# A nanobody against a Chloroflexota AAA family ATPase

The nanobody covers an exposed strand edge on an AAA family ATPase from Chloroflexota, along with the helices and loops beside it. This surface offers backbone groups for hydrogen bonding, a hydrophobic patch and several acidic side chains.

Target sequence: MPGAVEPSHPRIAIVGPCGAGKSTLAAGLSARHFNAHQIAQEHSYVPNMWQVVSKPDILIYLDASFESCNQRKRLDWNLKDHAEQIHRLRHAREYCEIYILTDGLTPDEILTHAVQALEGLI

Starting nanobody: QVQLQESGGGLVQPGGSLRLSCAASGFPINVGAMSWVRQAPEKGLEWVSTIFIFPDITYYKDSVKGRFTVSRDNAKNTLYLQMNSLKPEDAAQYYCARIVIVIGDGLRGLEILRGQGTQVTVSS

The two are predicted to dock like this:
Amino acid sequence: MPGAVEPSHPRIAIVGPCGAGKSTLAAGLSARHFNAHQIAQEHSYVPNMWQVVSKPDILIYLDASFESCNQRKRLDWNLKDHAEQIHRLRHAREYCEIYILTDGLTPDEILTHAVQALEGLI
Amino acid sequence: QVQLQESGGGLVQPGGSLRLSCAASGFPINVGAMSWVRQAPEKGLEWVSTIFIFPDITYYKDSVKGRFTVSRDNAKNTLYLQMNSLKPEDAAQYYCARIVIVIGDGLRGLEILRGQGTQVTVSS
């Protein structure tokens, strides 16, 4: 039944390197009435920032190779920059409940996979 | 080193109850989602229940809702599954687990950290 109030739980956080599609997935999940938000963990020197600032119930890790990130965004960065983002994400990678390698996937495919994975946990 | 050890299984009559325990070492059990899964002979792993860290949100497979209760004792670093009104179809090896749903490379799979399991047998 559609409701007037979005559920406060489960709280879903999305992390991943630049170019992995975090904001697009967050918007897509929110349109489907999930309580989802992205966290800029890839820019933090505190490895568990995602946990402290959000305390999510479910963590989705969107991964992307350097090649995919570079092709999608034409970022003004190199392989070393990408590797540093992956390092900052190491705690989130260890504790995520859903891991999606986005290489070769469209935003709609990523959303479909995320919804299916969430429905398998809830 | 992360280790999980399940206990509390046994033989019970239909309608009976059991409480399973999962002792964790090497990580705090309250830092992420924990699940119970089970496996009957010649079948794959079946998800049973998940508990999250805040606010103790719990989810259950439809066939066990109202009969099973998952809980966590953070002081003992232990996960529990209270199983009531047991049925023959609940008989299985039960595991507590950290589960990661992994998607990519044309595959959909699970990364599962679990213990050795504890056997639940329900005999009519």
């Amino acid at each position: 039944m559609p409701g007037a109030v979005e559920p406060s739980h489960p709280r879903i956080a999305i992390v991943g390197p630049c170019g992995a599609g975090k904001s697009t997935l967050a918007a897509g999940l929110s349109a489907r009435h999930f309580n989802a938000h992205q966290i800029a963990q890839e820019h933090s020197y505190v490895p568990n920032m995602w946990q402290v600032v959000s305390k999510p119930d479910i963590l989705i890790y969107l991964d992307a190779s350097f090649e995919s990130c570079n092709q999608r965004k034409r970022l003004d960065w190199n392989l070393k920059d990408h590797a540093e983002q992956i390092h900052r994400l190491r705690h989130a990678r260890e504790y995520c409940e859903i891991y999606i390698l986005t290489d070769g996937l469209t935003p709609d495919e990523i959303l479909t996979h995320a919804v299916q994975a969430l429905e398998g946990l809830i | 080193q992360v280790q999980l050890q399940e206990s509390g299984g046994g033989l019970v009559q239909p309608g009976g109850s059991l409480r399973l325990s999962c002792a964790a070492s090497g990580f705090p059990i309250n830092v992420g989602a924990m699940s119970w899964v089970r496996q009957a002979p010649e079948k794959g792993l079946e998800w049973v229940s998940t508990i999250f860290i805040f606010p103790d949100i719990t989810y259950y497979k439809d066939s066990v809702k109202g009969r099973f209760t998952v809980s966590r004792d953070n002081a003992k670093n232990t996960l529990y599954l209270q199983m009531n009104s047991l049925k023959p179809e609940d008989a299985a090896q039960y595991y507590c687990a950290r589960i990661v749903i992994v998607i990519g490379d044309g595959l959909r799979g699970l990364e599962i950290l679990r213990g050795q399991g504890t056997q639940v047998t329900v005999s009519s």

All structures and binding effects here are computed, not measured. Numbering is sequential along each chain and follows no antibody scheme. Each variant edits the baseline, the best nanobody so far.

At the start, Ile101 and Ile103 of the binder's CDR3 pair backbone to backbone with target Glu97, Tyr99 and Leu101. CDR1 rests against target Tyr95 and Glu97, and CDR2 against target Asp57 and Ile58.

## The CDR3 strand and its flanks

V102F+R108L greatly reduces predicted binding. In the baseline, binder Val102 lies against target Tyr99, while binder Arg108 skims the helix carrying target Gln116. The variant cannot be placed reliably, so crowding by the larger phenylalanine is only a possibility.

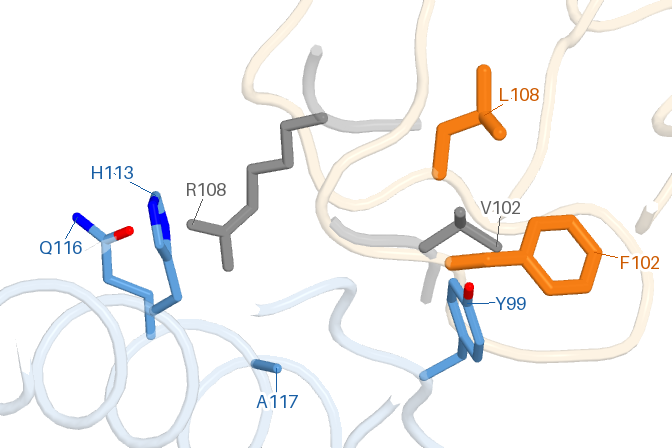
V102F+R108L near target Tyr99, His113, Gln116 and Ala117, with old side chains gray, new ones orange and target residues blue. Here and below, any dashes link polar atoms that lie close in one sampled model; only those that persist from model to model count as bonds in the text.

With I57L+I99R+R108L, predicted binding is reduced. All three original side chains make only glancing contact, binder Ile57 with target Pro10 and Asp57. The variant has no dependable pose, and the contacts do not explain the loss.

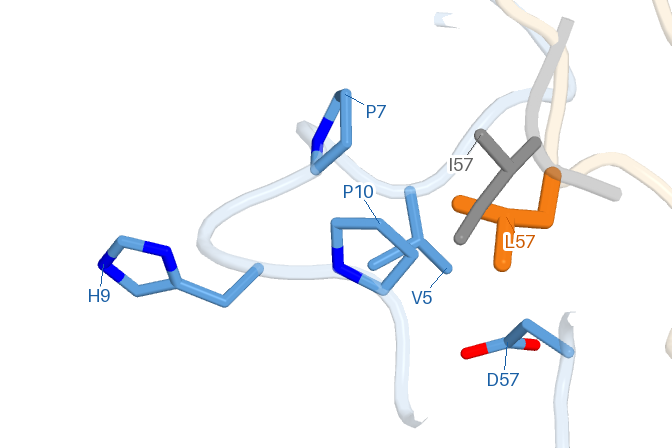
I57L beside target His9, Pro10 and Asp57.

Predicted binding falls sharply with P55Q+D105W. Binder Pro55 only grazes target Asp57, as binder Asp105 does target Leu101, and no trustworthy complex emerges after the edits. Removing a rigid proline or adding a bulky indole might disturb the loops themselves.

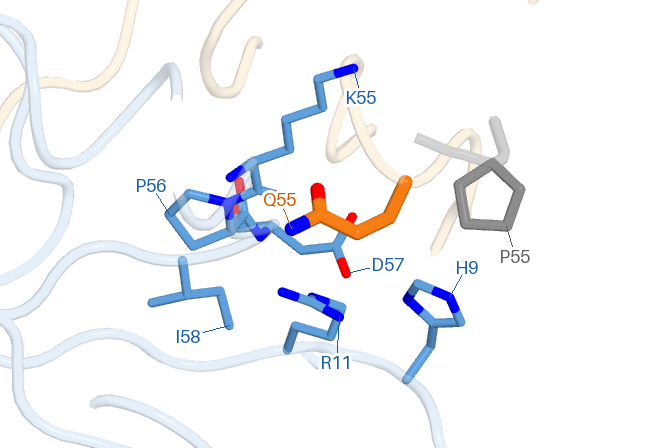
P55Q, overlaid on the baseline pose, near target Lys55, Pro56 and Asp57.

F52I+V102T+D105T also greatly reduces predicted binding. The binder gives up an aromatic ring against target Asp57 and Ile58, and its valine against target Tyr99 becomes polar. Either could weaken packing, but the new pose is uncertain and the edits cannot be separated.

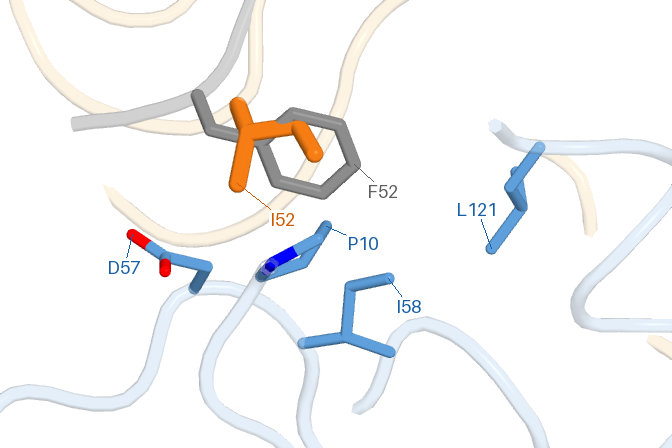
F52I among target Pro10, Asp57, Ile58 and Leu121.

For A33K+V100L+I101D, predicted binding is much reduced. Binder Ala33 originally sits against target Glu97, and binder Val100 brushes the strand edge. No reliable pose remains, but I101D is a plausible culprit, putting a charge where isoleucine meets the nonpolar target Ala117 and Leu121. The starting design is still the baseline.

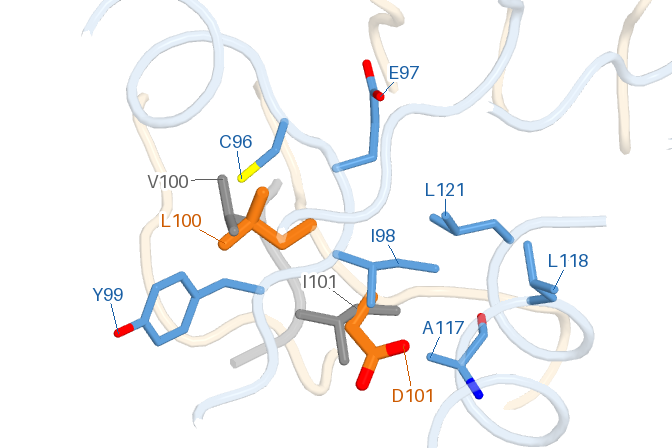
V100L+I101D, overlaid on the baseline pose, near target Glu97, Tyr99, Ala117 and Leu121.

## CDR2, the acidic loops and target Tyr95

A33H+I53R+F54N improves predicted binding and becomes the baseline. Binder Ile53 hardly reaches target Pro56, whereas arginine lies against target Trp50, forms a salt bridge with Glu97 and hydrogen-bonds to the backbone of Pro56, Asp57 and Tyr95. Binder His33 adds a hydrogen bond to target Glu97 and contact with Leu121. Binder Asn54 loses the phenylalanine's contact with target Lys55, while binder Phe27 settles against target Tyr95. Arginine's long, positive side chain suits this oxygen-rich site and probably contributes, though it is not tested alone.

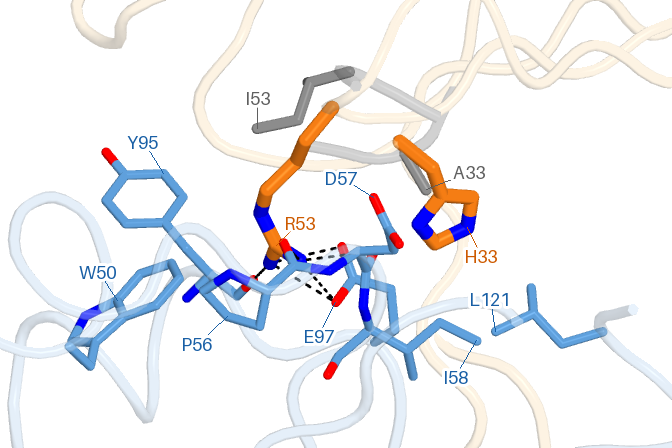
A33H+I53R with target Trp50, Pro56, Asp57, Tyr95, Glu97 and Leu121.

F52M+R108Y leaves predicted binding essentially unchanged and is not kept. Methionine retains contact with target Ile58 but not Asp57, the tyrosine finds no stable partner, and binder Ile101 gains contact with target Ile98. A flexible hydrophobic side chain seems able to stand in for the ring.

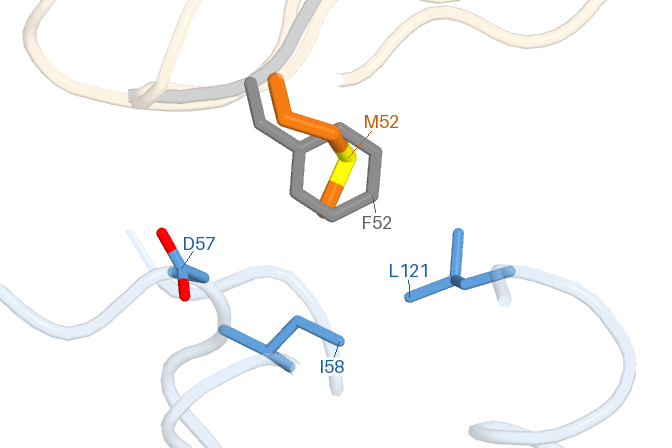
F52M beside target Asp57, Ile58 and Leu121.

With I57N+R98Q+V102A, predicted binding drops steeply. In the baseline, binder Ile57, Arg98 and Val102 lean on target Asp57, Tyr95 and Tyr99 respectively, and the arginine also hydrogen-bonds to target backbone. The edits may weaken all these supports, although the variant cannot be positioned with confidence.

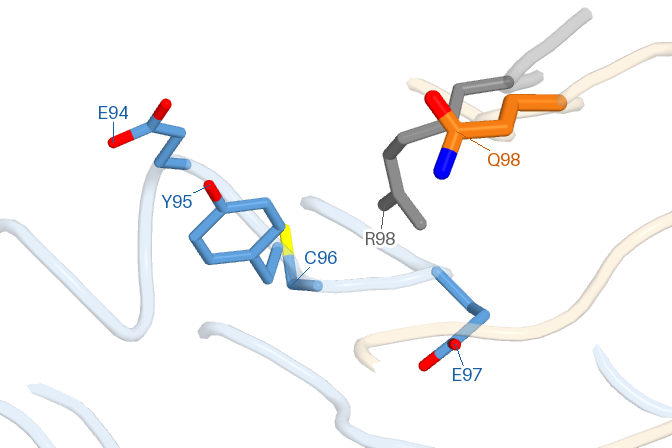
R98Q near target Glu94, Tyr95, Cys96 and Glu97.

Predicted binding is about the same with V31F+I57Y, so the baseline stays. Binder Phe31 reaches beyond target Tyr95 to Gln51 and His91. Binder Tyr57 adds contact with target Ser8 and Pro10 and a hydrogen bond to the His9 backbone. Meanwhile, binder Arg98 loses its bonds to the backbone of target Tyr95 and Cys96. The wider footprint brings no net gain.

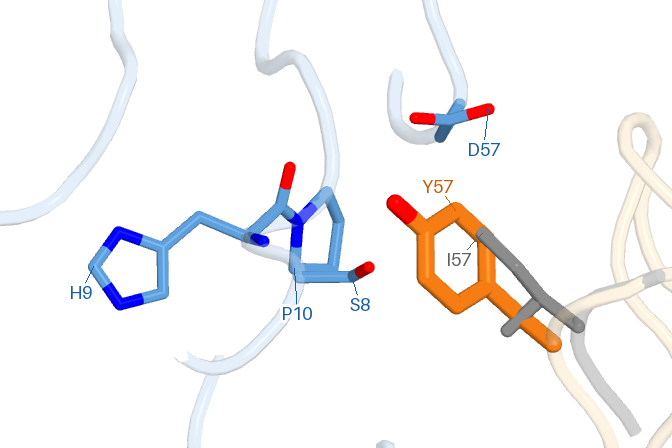
I57Y with target Ser8, His9, Pro10 and Asp57.

## The strand edge around target Cys96

R98K+V102A greatly reduces predicted binding. Lysine trades the arginine's contacts with target Tyr95 and Cys96 for a hydrogen bond to the Glu94 backbone, and alanine scarcely reaches target Tyr99. Every variant that replaces binder Val102 fares much worse, suggesting that valine fits closely there, but each also carries other edits.

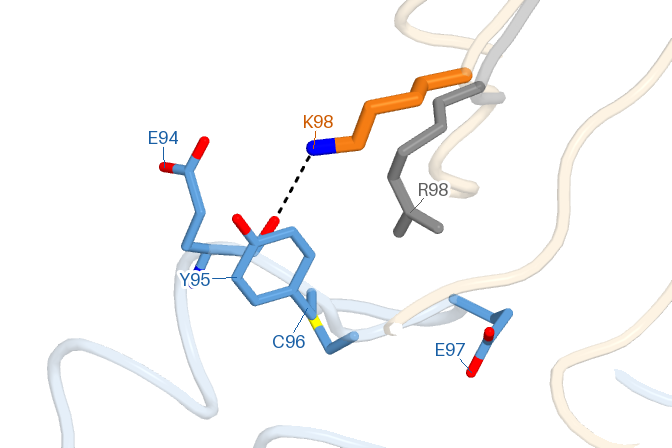
R98K beside target Glu94, Tyr95, Cys96 and Glu97.

G32R+I103V makes no appreciable difference to predicted binding and is set aside. Binder Val103 preserves the strand pairing and the contacts with target Ile100 and His113. Where glycine only grazed target Glu97, binder Arg32 bonds to the target Glu94 backbone and meets Tyr95. Binder Arg98 loses its hold on target Tyr95 and Cys96, so one arginine may simply substitute for the other.

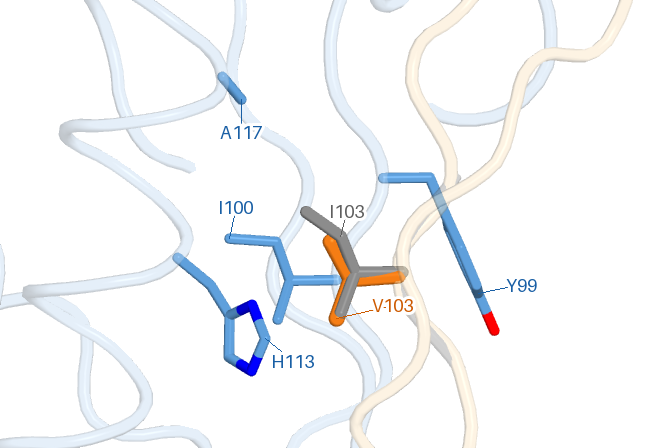
I103V among target Tyr99, Ile100, His113 and Ala117.

Predicted binding improves with G26M+V100T, and both edits are carried forward. Binder position 26 stays at the fringe of target Tyr95. Threonine, about the size of the loosely touching valine, nestles against target Cys96 and hydrogen-bonds to its backbone, making the new hydroxyl the likelier cause. Binder Arg98 again loses its bonds to target backbone, so these appear dispensable.

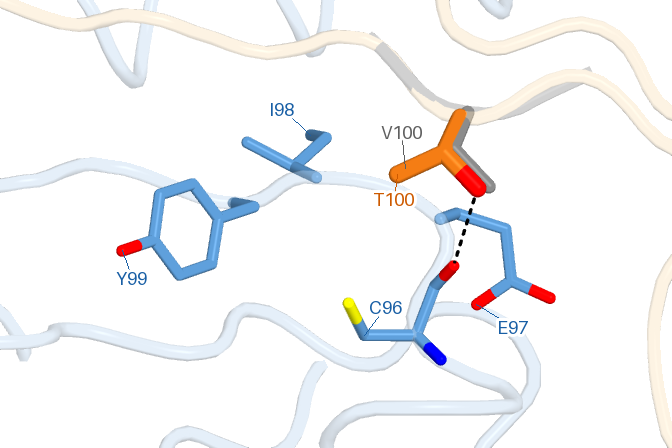
V100T alongside target Cys96, Glu97, Ile98 and Tyr99.

With T100Y+I101Y, predicted binding is strongly reduced. Binder Tyr100 rests on target Glu97 and forfeits the Cys96 hydrogen bond. Binder Tyr101 keeps the strand pairing and helix contacts, but the salt bridge from binder Glu111 to target Arg93 disappears. The two rings may be too bulky for CDR3 to sit as before.

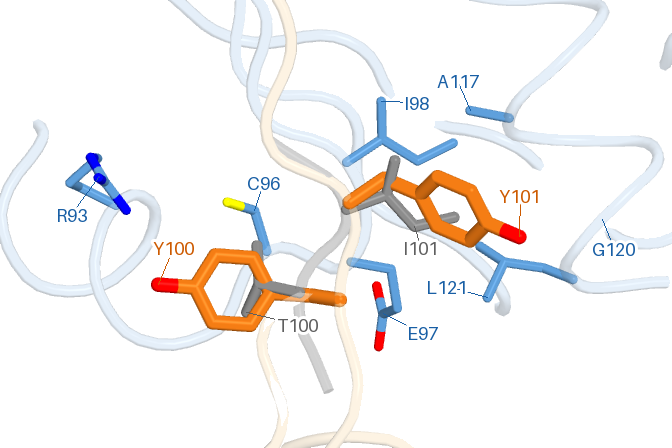
T100Y+I101Y with target Arg93, Cys96, Glu97, Ala117 and Leu121.

## The CDR1 and CDR2 side of the interface

H33A+I57L improves predicted binding and becomes the baseline. Restoring alanine removes histidine's extra contacts with target Glu97 and Leu121 but keeps the backbone hydrogen bond, so histidine seems unnecessary for the earlier gain. Binder Leu57 fits against target Pro10 and Asp57, where isoleucine in the preceding baseline only brushes Asp57. Leucine's different branching may suit this spot, in which case the loss with I57L+I99R+R108L would reflect its companion edits or the different background.

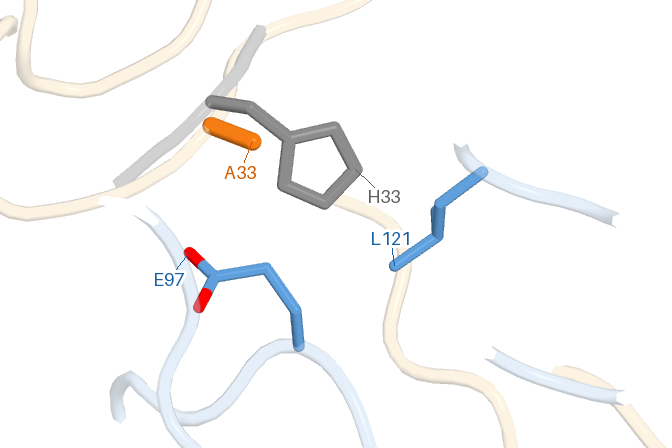
H33A beside target Glu97 and Leu121.

V31Y+L57F reduces predicted binding. Both rings keep the old contacts and add more, binder Tyr31 with target Gln51 and His91, and binder Phe57 with target Ser8 and His9. These contacts do not account for the loss, but as with V31F+I57Y, a pair of aromatics here offers no advantage.

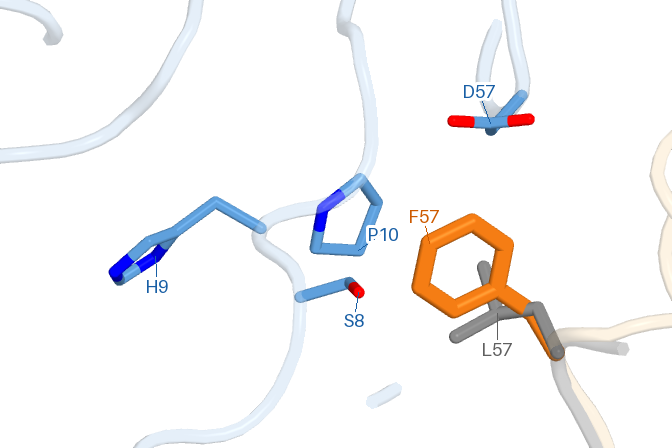
L57F near target Ser8, His9, Pro10 and Asp57.

Predicted binding is also reduced by R53L+I99Y+T100K. Binder Leu53 touches target Lys55 but cannot reproduce the arginine's hydrogen bonds or salt bridge. Binder Tyr99 remains peripheral, and binder Lys100 bonds to the backbone of target Arg93 and Glu94 instead of Cys96. Neighboring contacts shift too, and binder Arg98 loses a salt bridge with target Glu94. Losing the network around binder Arg53 is a likely contributor.

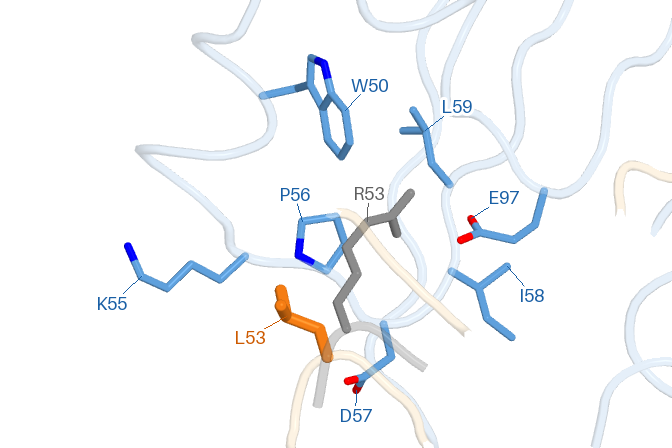
R53L among target Trp50, Lys55, Pro56, Asp57 and Glu97.

## The interface as a whole

The best design carries G26M+I53R+F54N+I57L+V100T. Its predicted binding is greatly improved over the start, and its interface is modelled with confidence.

Final nanobody: QVQLQESGGGLVQPGGSLRLSCAASMFPINVGAMSWVRQAPEKGLEWVSTIFRNPDLTYYKDSVKGRFTVSRDNAKNTLYLQMNSLKPEDAAQYYCARITIVIGDGLRGLEILRGQGTQVTVSS

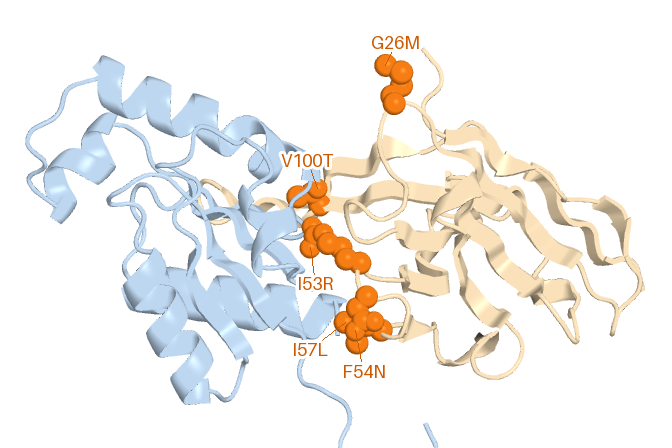
The final complex, with the target pale blue, the binder pale orange and side chains that differ from the start as orange spheres.

The predictions favor a CDR3 that pairs with the target's strand edge and carries modestly sized hydrophobic side chains: Ile101 against target Ala117 and Leu121, Val102 against target Tyr99, and isoleucine or valine at 103 against target Ile100 and His113. Beside them, a small hydrogen-bonding residue, binder Thr100, suits the backbone of target Cys96.

Around that core, they favor binder Arg53, Arg98 and Glu111 opposite target Glu97, Glu94 and Arg93 respectively. Alanine suffices at binder position 33, phenylalanine or methionine serves at 52, and leucine fits at 57, while binder Phe27 and Val31 cover target Tyr95.

They disfavor replacing binder Val102, putting a charge at 101, crowding 100 and 101 with rings, or giving up the arginines at 53 and 98. Paired aromatics at 31 and 57 add contact without improving predicted binding. Because every variant combines edits, each of these preferences remains an inference.